The starting design is a 119-residue nanobody directed against coenzyme PQQ synthesis protein D (PqqD) from Sphingomonadaceae. Binding has not been measured, and all structures and outcomes here are computational predictions.

Target sequence: MTLIESSVMDLATTICRNPEIMFTELGDKTMTMNIETGNYHELNSIGSAIWREIEQPVQIDLLRDRLCNRYDVSPEQCLSEMSDFLTELSALQMVVVGKEPTGN

Starting nanobody sequence: QVQLAETGGGLVQPGGARTLSCAASESLSNLKGLGWYRQAPGKPRELVAEIFNDGPMKYGDSLKGRFTISRDNAANTVNLQMNNLAPEDTALYYCNAVLRGPFMTTYYWGQGTQVTVSS

Modelled complex:
Amino acid sequence: MTLIESSVMDLATTICRNPEIMFTELGDKTMTMNIETGNYHELNSIGSAIWREIEQPVQIDLLRDRLCNRYDVSPEQCLSEMSDFLTELSALQMVVVGKEPTGN
Amino acid sequence: QVQLAETGGGLVQPGGARTLSCAASESLSNLKGLGWYRQAPGKPRELVAEIFNDGPMKYGDSLKGRFTISRDNAANTVNLQMNNLAPEDTALYYCNAVLRGPFMTTYYWGQGTQVTVSS
């Protein structure tokens, strides 16, 4: 089994929601379920904030800057944790990852 | 992604014993919690036992002293030892895992293994 090491996404990478994903917001949390497996996901307040920010395509550097301004965290820690989370969402087919800048 | 596979079900005589095993596709140390649930025909799914990385083991009220949950990190399995089985223990037994990340918690289920206690 390969050990999972922290890795960061390229700053120019774009990311957005997969529009086919059904979700429900409850307070500051987001809930979604994989109907085929019965597994379900609960995004906490920070995960939900990221989920809202990626409704439309956004570059990783801009997303990082928005999150760092909102949460008192170093840009390096922010990028690392954000990248891990977005990679997990990509593996679940909840997001689409691209290379085209959004022009923000 | 965590996949869970249950084994060890089958037909057992009243008063008998059986060990169920749940193999996880991810290291058990990465999971917040692991548990066994069961569902008898016409009844809701109920907790049998659960074990948390940093918390106590918990058992369903009607199962006191007969069932023991344990983890085997070398085999990467969570096991349920069931003793003194009775017909009311007949059910489909499911493994459950909780993976908690910094921003998202995911709840995983196995397909279940049937335990049938003959009358």
């Amino acid at each position: 089994m390969t050990l999972i090491e922290s890795s960061v996404m390229d700053l120019a990478t774009t990311i957005c929601r997969n529009p086919e994903i059904m979700f429900t917001e409850l307070g500051d949390k987001t809930m979604t379920m994989n109907i085929e497996t019965g597994n379900y996901h609960e995004l906490n307040s920070i995960g939900s904030a990221i989920w809202r920010e990626i409704e439309q395509p956004v570059q990783i550097d801009l997303l990082r800057d928005r999150l760092c301004n909102r949460y008192d965290v170093s840009p390096e820690q922010c990028l690392s944790e954000m990248s891990d989370f977005l990679t997990e969402l990509s593996a679940l087919q909840m997001v689409v990852v691209g290379k085209e800048p959004t022009g923000n | 992604q965590v996949q869970l596979a249950e084994t060890g079900g089958g037909l057992v005589q009243p008063g008998g014993a059986r060990t169920l095993s749940c193999a996880a596709s991810e290291s058990l140390s990465n999971l917040k919690g692991l548990g066994w649930y069961r569902q008898a025909p016409g009844k809701p799914r109920e907790l049998v036992a659960e074990i948390f990385n940093d918390g106590p083991m918990k058992y369903g009220d009607s199962l006191k002293g007969r069932f023991t949950i344990s983890r085997d990190n070398a085999a990467n399995t969570v096991n349920l030892q069931m003793n003194n089985l009775a017909p009311e223990d007949t059910a489909l037994y499911y493994c459950n895992a909780v993976l908690r990340g910094p921003f998202m918690t995911t709840y995983y289920w196995g397909q279940g293994t049937q335990v049938t206690v003959s009358s």

Numbering runs sequentially along each chain, without an antibody scheme. The nanobody lays CDR3 along a target strand and the adjoining loop, with F103, T105 and Y107 pairing backbone to backbone with target N44, E42 and Y40, respectively. Binder F103 rests against target helix residues I46, G47, I50, E81 and F85, while M104 lies among target H41, L43, F85, E88 and L89. Binder T106 hydrogen-bonds to target H41, and Y108 touches target N39.

## Variant 1: Y107M

The Y107M mutant looks, in prediction, much like the starting design. Methionine keeps both the backbone hydrogen bond and the packing with target Y40, suggesting that an aromatic ring is dispensable here. The starting sequence remains the working design.

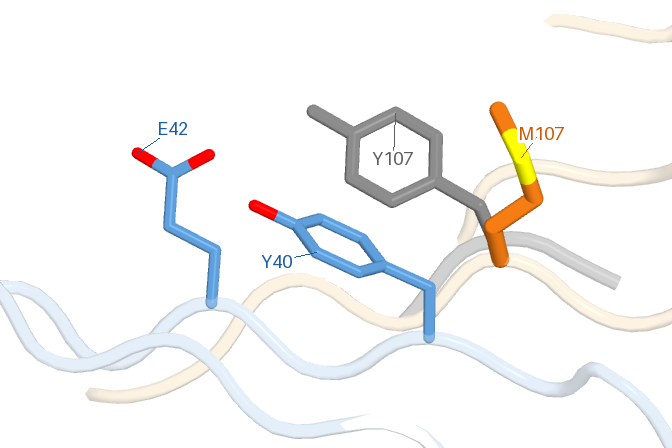
Y107M beside target Y40 and E42, with the old side chain gray, the new one orange and target residues blue. In every panel, a dashed line is a polar contact in that particular model; a bond that most other predictions lack is treated as absent in the text.

## Variant 2: T105N

Given T105N, the nanobody is expected to bind less well. Asparagine keeps the backbone pairing with target E42 and adds a hydrogen bond to it, while binder F103 loses target G47. Threonine stays, its β-branched shape perhaps suiting an extended strand better.

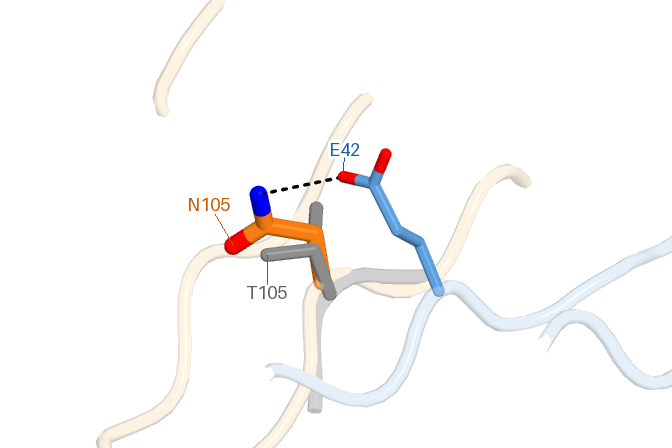
T105N next to target E42.

## Variant 3: M104I/T106S

With M104I/T106S, predicted engagement with the target strengthens. Isoleucine meets the same target residues as methionine, serine preserves the hydrogen bond and packing with target H41, and binder F103 loses target G47. These contacts do not explain the gain, and neither mutation can be credited alone. Both enter the working design.

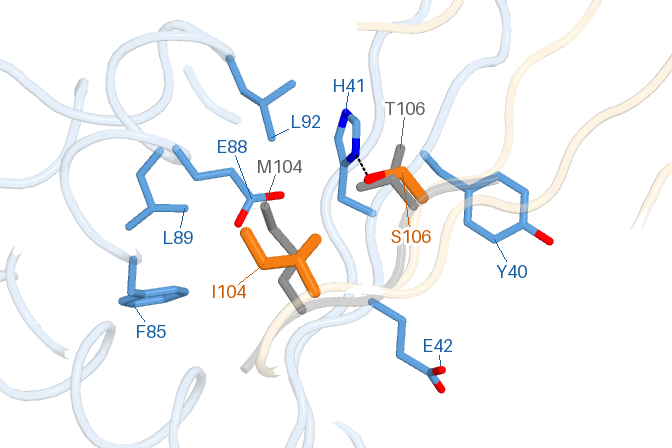
M104I/T106S among target H41, F85, E88 and L89.

## Variant 4: S106T/Y107W

As a result of S106T/Y107W, predicted affinity falls sharply. The restored threonine contacts target H41 as serine does, and tryptophan keeps target Y40 while also reaching E42. Added bulk at either position may be responsible, although the contacts reveal no loss. Neither mutation is kept.

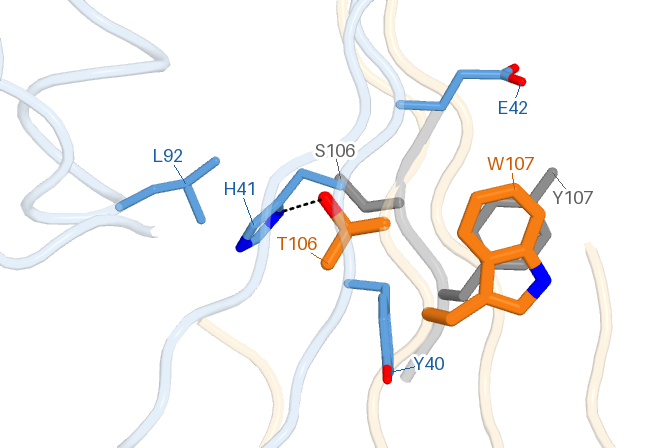
S106T/Y107W along target Y40, H41 and E42.

## Variant 5: Y107H

For Y107H, the computed verdict is an improved binder. Histidine retains tyrosine's backbone pairing and packing with target Y40 and forms a further hydrogen bond to it, a plausible source of the gain even though binder I104 loses target L89.

Y107H joins the working design. In this complex, binder Y108 lies against target N39, H41 and L92, and binder Q1 hydrogen-bonds to the backbone of target A91.

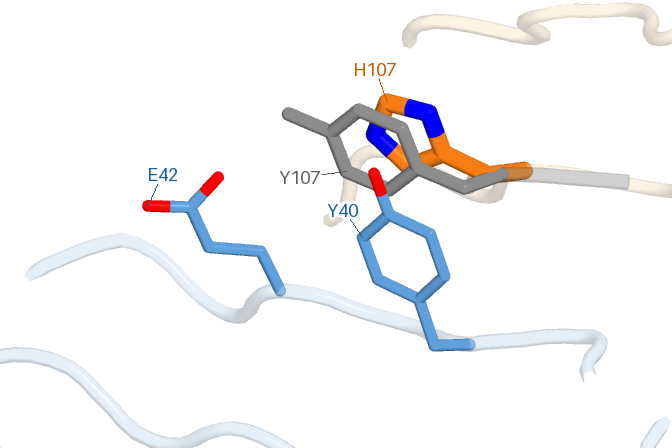
Y107H with target Y40 and E42.

## Variant 6: M57I/F103L

Relative to the working design, M57I/F103L leaves the modelled association about the same. Binder position 57, in CDR2, has no persistent target contact with either side chain. L103 keeps the backbone bond to target N44 and the packing against I46 and F85, giving up E81, so a smaller hydrophobic residue seems adequate. The pair is not adopted.

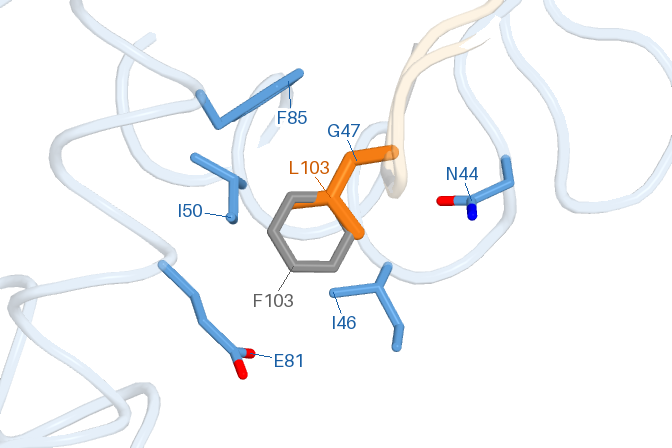
F103L near target N44, I46, E81 and F85.

## Variant 7: L99M/Y108S

The L99M/Y108S mutant looks like a step backward in predicted binding. Serine only grazes target N39, whereas tyrosine spans N39, H41 and L92, and M99 loses leucine's marginal contact with target E88. Binder I104 gains target M94, but Q1 loses its hydrogen bond and S106 its packing against target H41. Removing the ring is the likelier cause, though it is not tested alone, and both mutations are dropped.

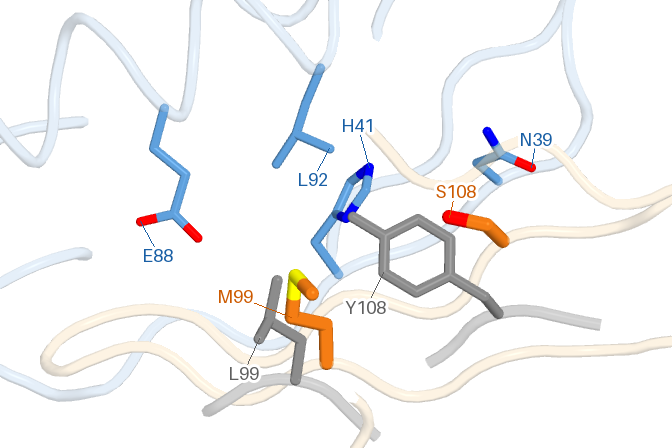
L99M/Y108S with target N39, H41, E88 and L92.

## Variant 8: I104W

If the nanobody carries I104W, it is predicted to bind more weakly. Tryptophan keeps isoleucine's partners, adds target L89, L92 and M94, and hydrogen-bonds to E88. Binder F103 gains target G47 and I50, while Q1 loses its bond. The large ring may fit awkwardly despite touching more of the surface, and isoleucine is retained.

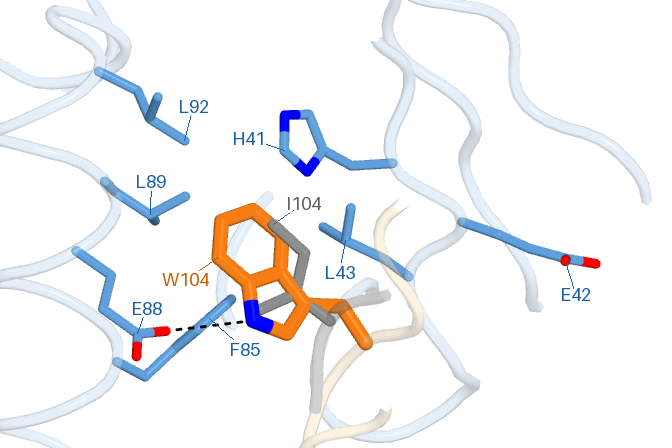
I104W amid target H41, L43, F85, E88, L89 and L92.

## Variant 9: I104L/Y108E

The I104L/Y108E variant's modelled engagement fades greatly. Leucine trades target E88 for L92 and M94, while glutamate keeps only N39 of tyrosine's partners. The binder also loses its Q1 bond and the packing of S106 against target H41. A charged side chain probably substitutes poorly for a ring beside target L92, but leucine may share the blame. Neither is carried forward.

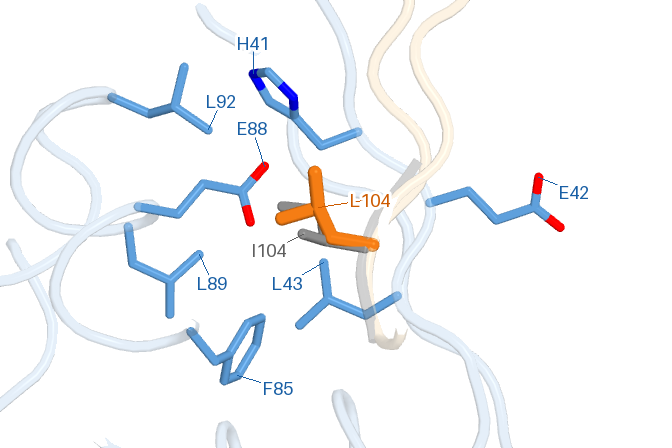
I104L near target H41, L43, F85, E88 and L92.

## Variant 10: P102L

Following P102L, computed affinity holds roughly steady. The hydrogen bond from this residue's backbone to target N44 persists, leucine reaches target E81, and binder F103 gains target G47 and I50. The Q1 bond disappears here too, so its loss need not signal weaker predicted binding. The working design keeps proline.

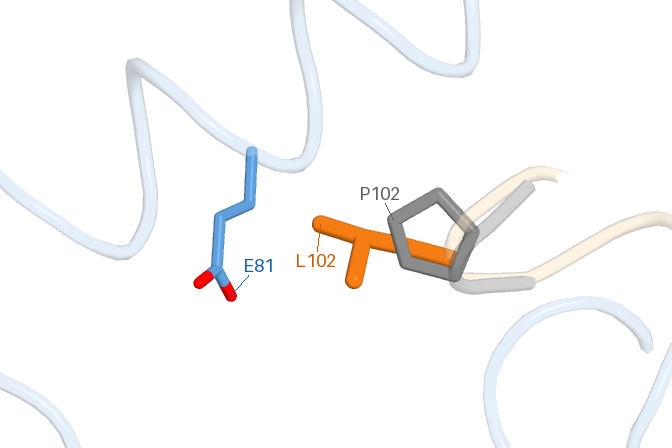
P102L beside target E81.

## Variant 11: I104P/S106Y

For I104P/S106Y, the prediction is a severely impaired binder. The nanobody cannot be placed reliably, so no new contacts can be described. Proline removes a backbone NH and may distort the paired segment, while tyrosine may crowd serine's site beside target H41. The pair is discarded.

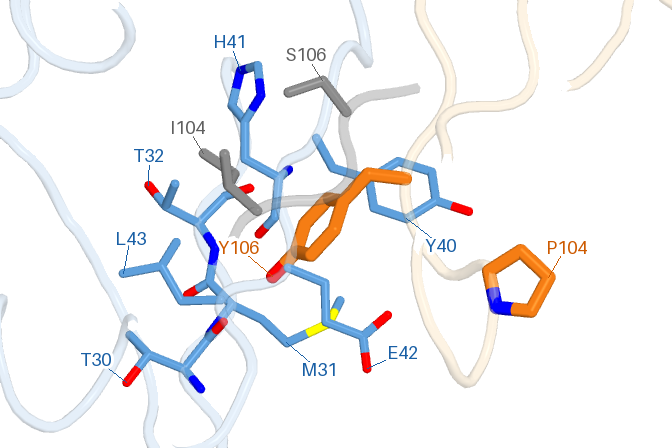
I104P/S106Y superimposed on the working design's pose, near target Y40, H41, E42 and L43.

## Variant 12: I104A/S106P

Compared with the working design, I104A/S106P greatly weakens the predicted association. Alanine still touches target L43 and F85 but loses H41 and E88, and proline cannot make serine's hydrogen bond to H41. The Q1 bond is also lost. New contacts, from binder P102 to target E81 and from F103 to target I50 and M82, apparently fail to compensate, and the variant is set aside.

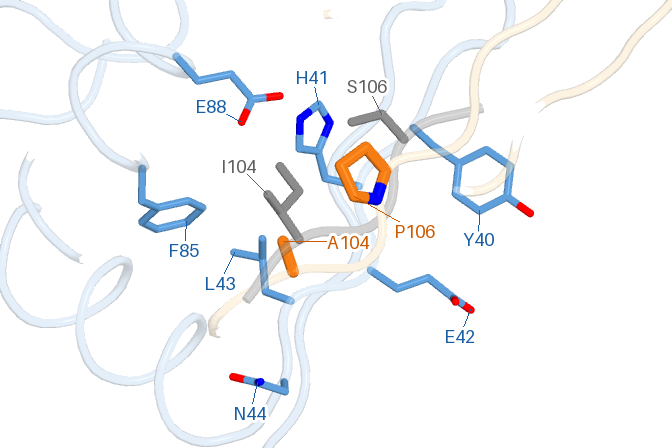
I104A/S106P facing target H41, L43, F85 and E88.

## Variant 13: I104F

The I104F mutant looks like a large setback for predicted binding. Phenylalanine gains target L89 and L92 but loses H41. Taken with I104W, this suggests that the site accommodates a compact, branched side chain better than an aromatic ring. Isoleucine stays.

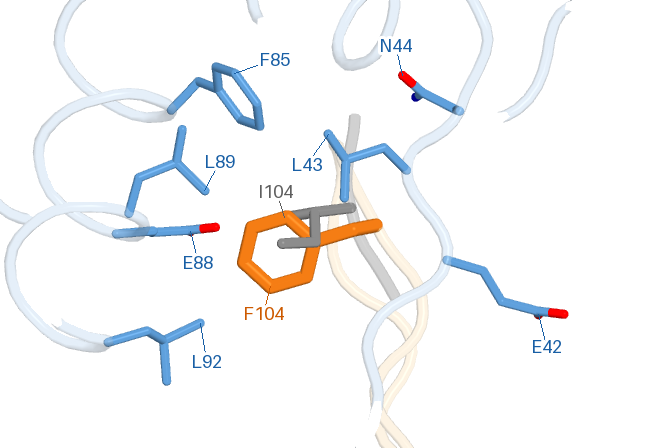
I104F among target L43, F85, E88, L89 and L92.

## Variant 14: P102W/S106T

Given P102W/S106T, the nanobody is expected to bind far less well. No dependable arrangement of the complex emerges, leaving the fate of the bonds to target N44 and H41 unknown. Tryptophan may be too large at binder position 102, but S106T also appears in the much poorer variant 4, so the cause is unresolved. Neither mutation is adopted.

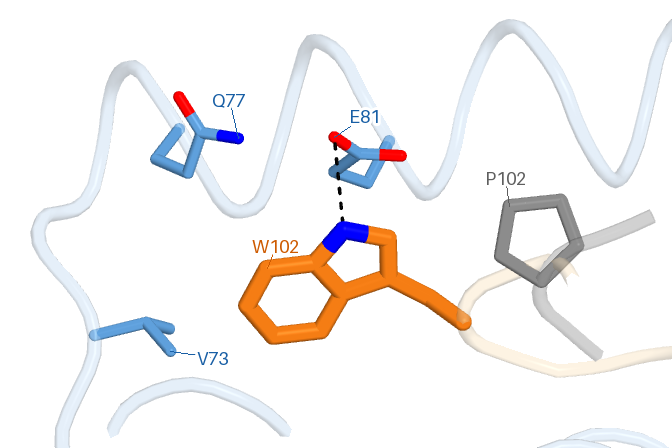
P102W with target V73, Q77 and E81.

## Variant 15: S106Y

With S106Y alone, predicted engagement drops steeply. Tyrosine exchanges serine's hydrogen bond to target H41 for one to E88 and extends its packing to E88 and L92. Meanwhile binder Y108 loses target H41, and Q1 loses its bond. The ring plausibly crowds its neighbours, and serine is retained.

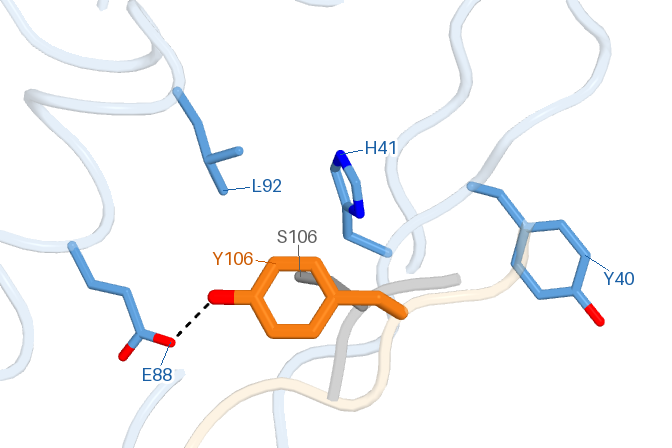
S106Y beside target H41, E88 and L92.

## Variant 16: Y108R

As a result of Y108R, computed affinity decreases greatly. Arginine keeps target N39 but loses H41 and L92, while binder I104 gains target M94. Serine and glutamate forfeit the same contacts, supporting the inference that tyrosine's flat ring is valuable because it bridges the target's strand and helix. The mutation is rejected.

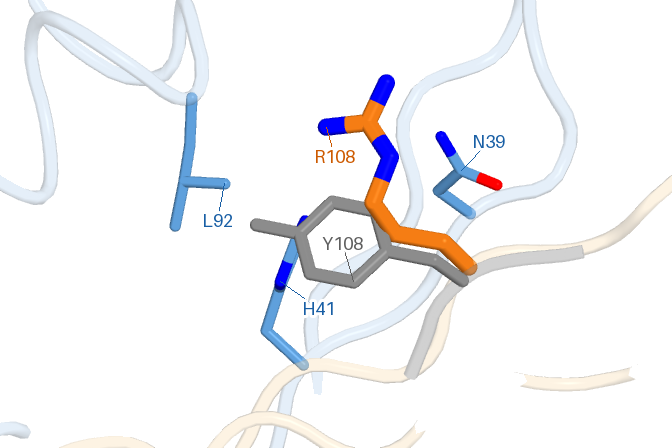
Y108R near target N39, H41 and L92.

## The resulting design

The best design overall is variant 5, which carries M104I/T106S/Y107H. It has a confidently modelled interface and is predicted to bind far better than the starting nanobody.

Final sequence: QVQLAETGGGLVQPGGARTLSCAASESLSNLKGLGWYRQAPGKPRELVAEIFNDGPMKYGDSLKGRFTISRDNAANTVNLQMNNLAPEDTALYYCNAVLRGPFITSHYWGQGTQVTVSS

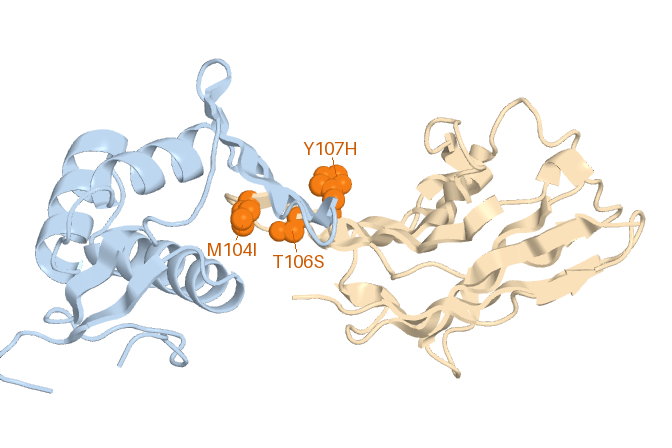
The final complex, with the target pale blue, the binder pale orange and the M104I/T106S/Y107H side chains as orange spheres.

The predictions favor an extended CDR3 whose positions 103, 105 and 107 pair with the backbone of target N44, E42 and Y40. Binder position 103 suits a hydrophobic residue against target I46 and F85, either phenylalanine or apparently leucine. Isoleucine at 104, against target L43 and F85, fares best together with a small serine at 106 that hydrogen-bonds to target H41. Threonine is preferred to asparagine at 105, histidine at 107 offers target Y40 an extra hydrogen bond, and tyrosine at 108 covers target N39, H41 and L92.

The predictions disfavor aromatic residues at binder positions 104 and 106 and arginine at 108. Proline at 104 or 106 and serine or glutamate at 108 also look unpromising, although they appear only in paired mutations. Extra contacts alone are a poor guide on this surface, where side chains that fit without disturbing their neighbours seem to fare best.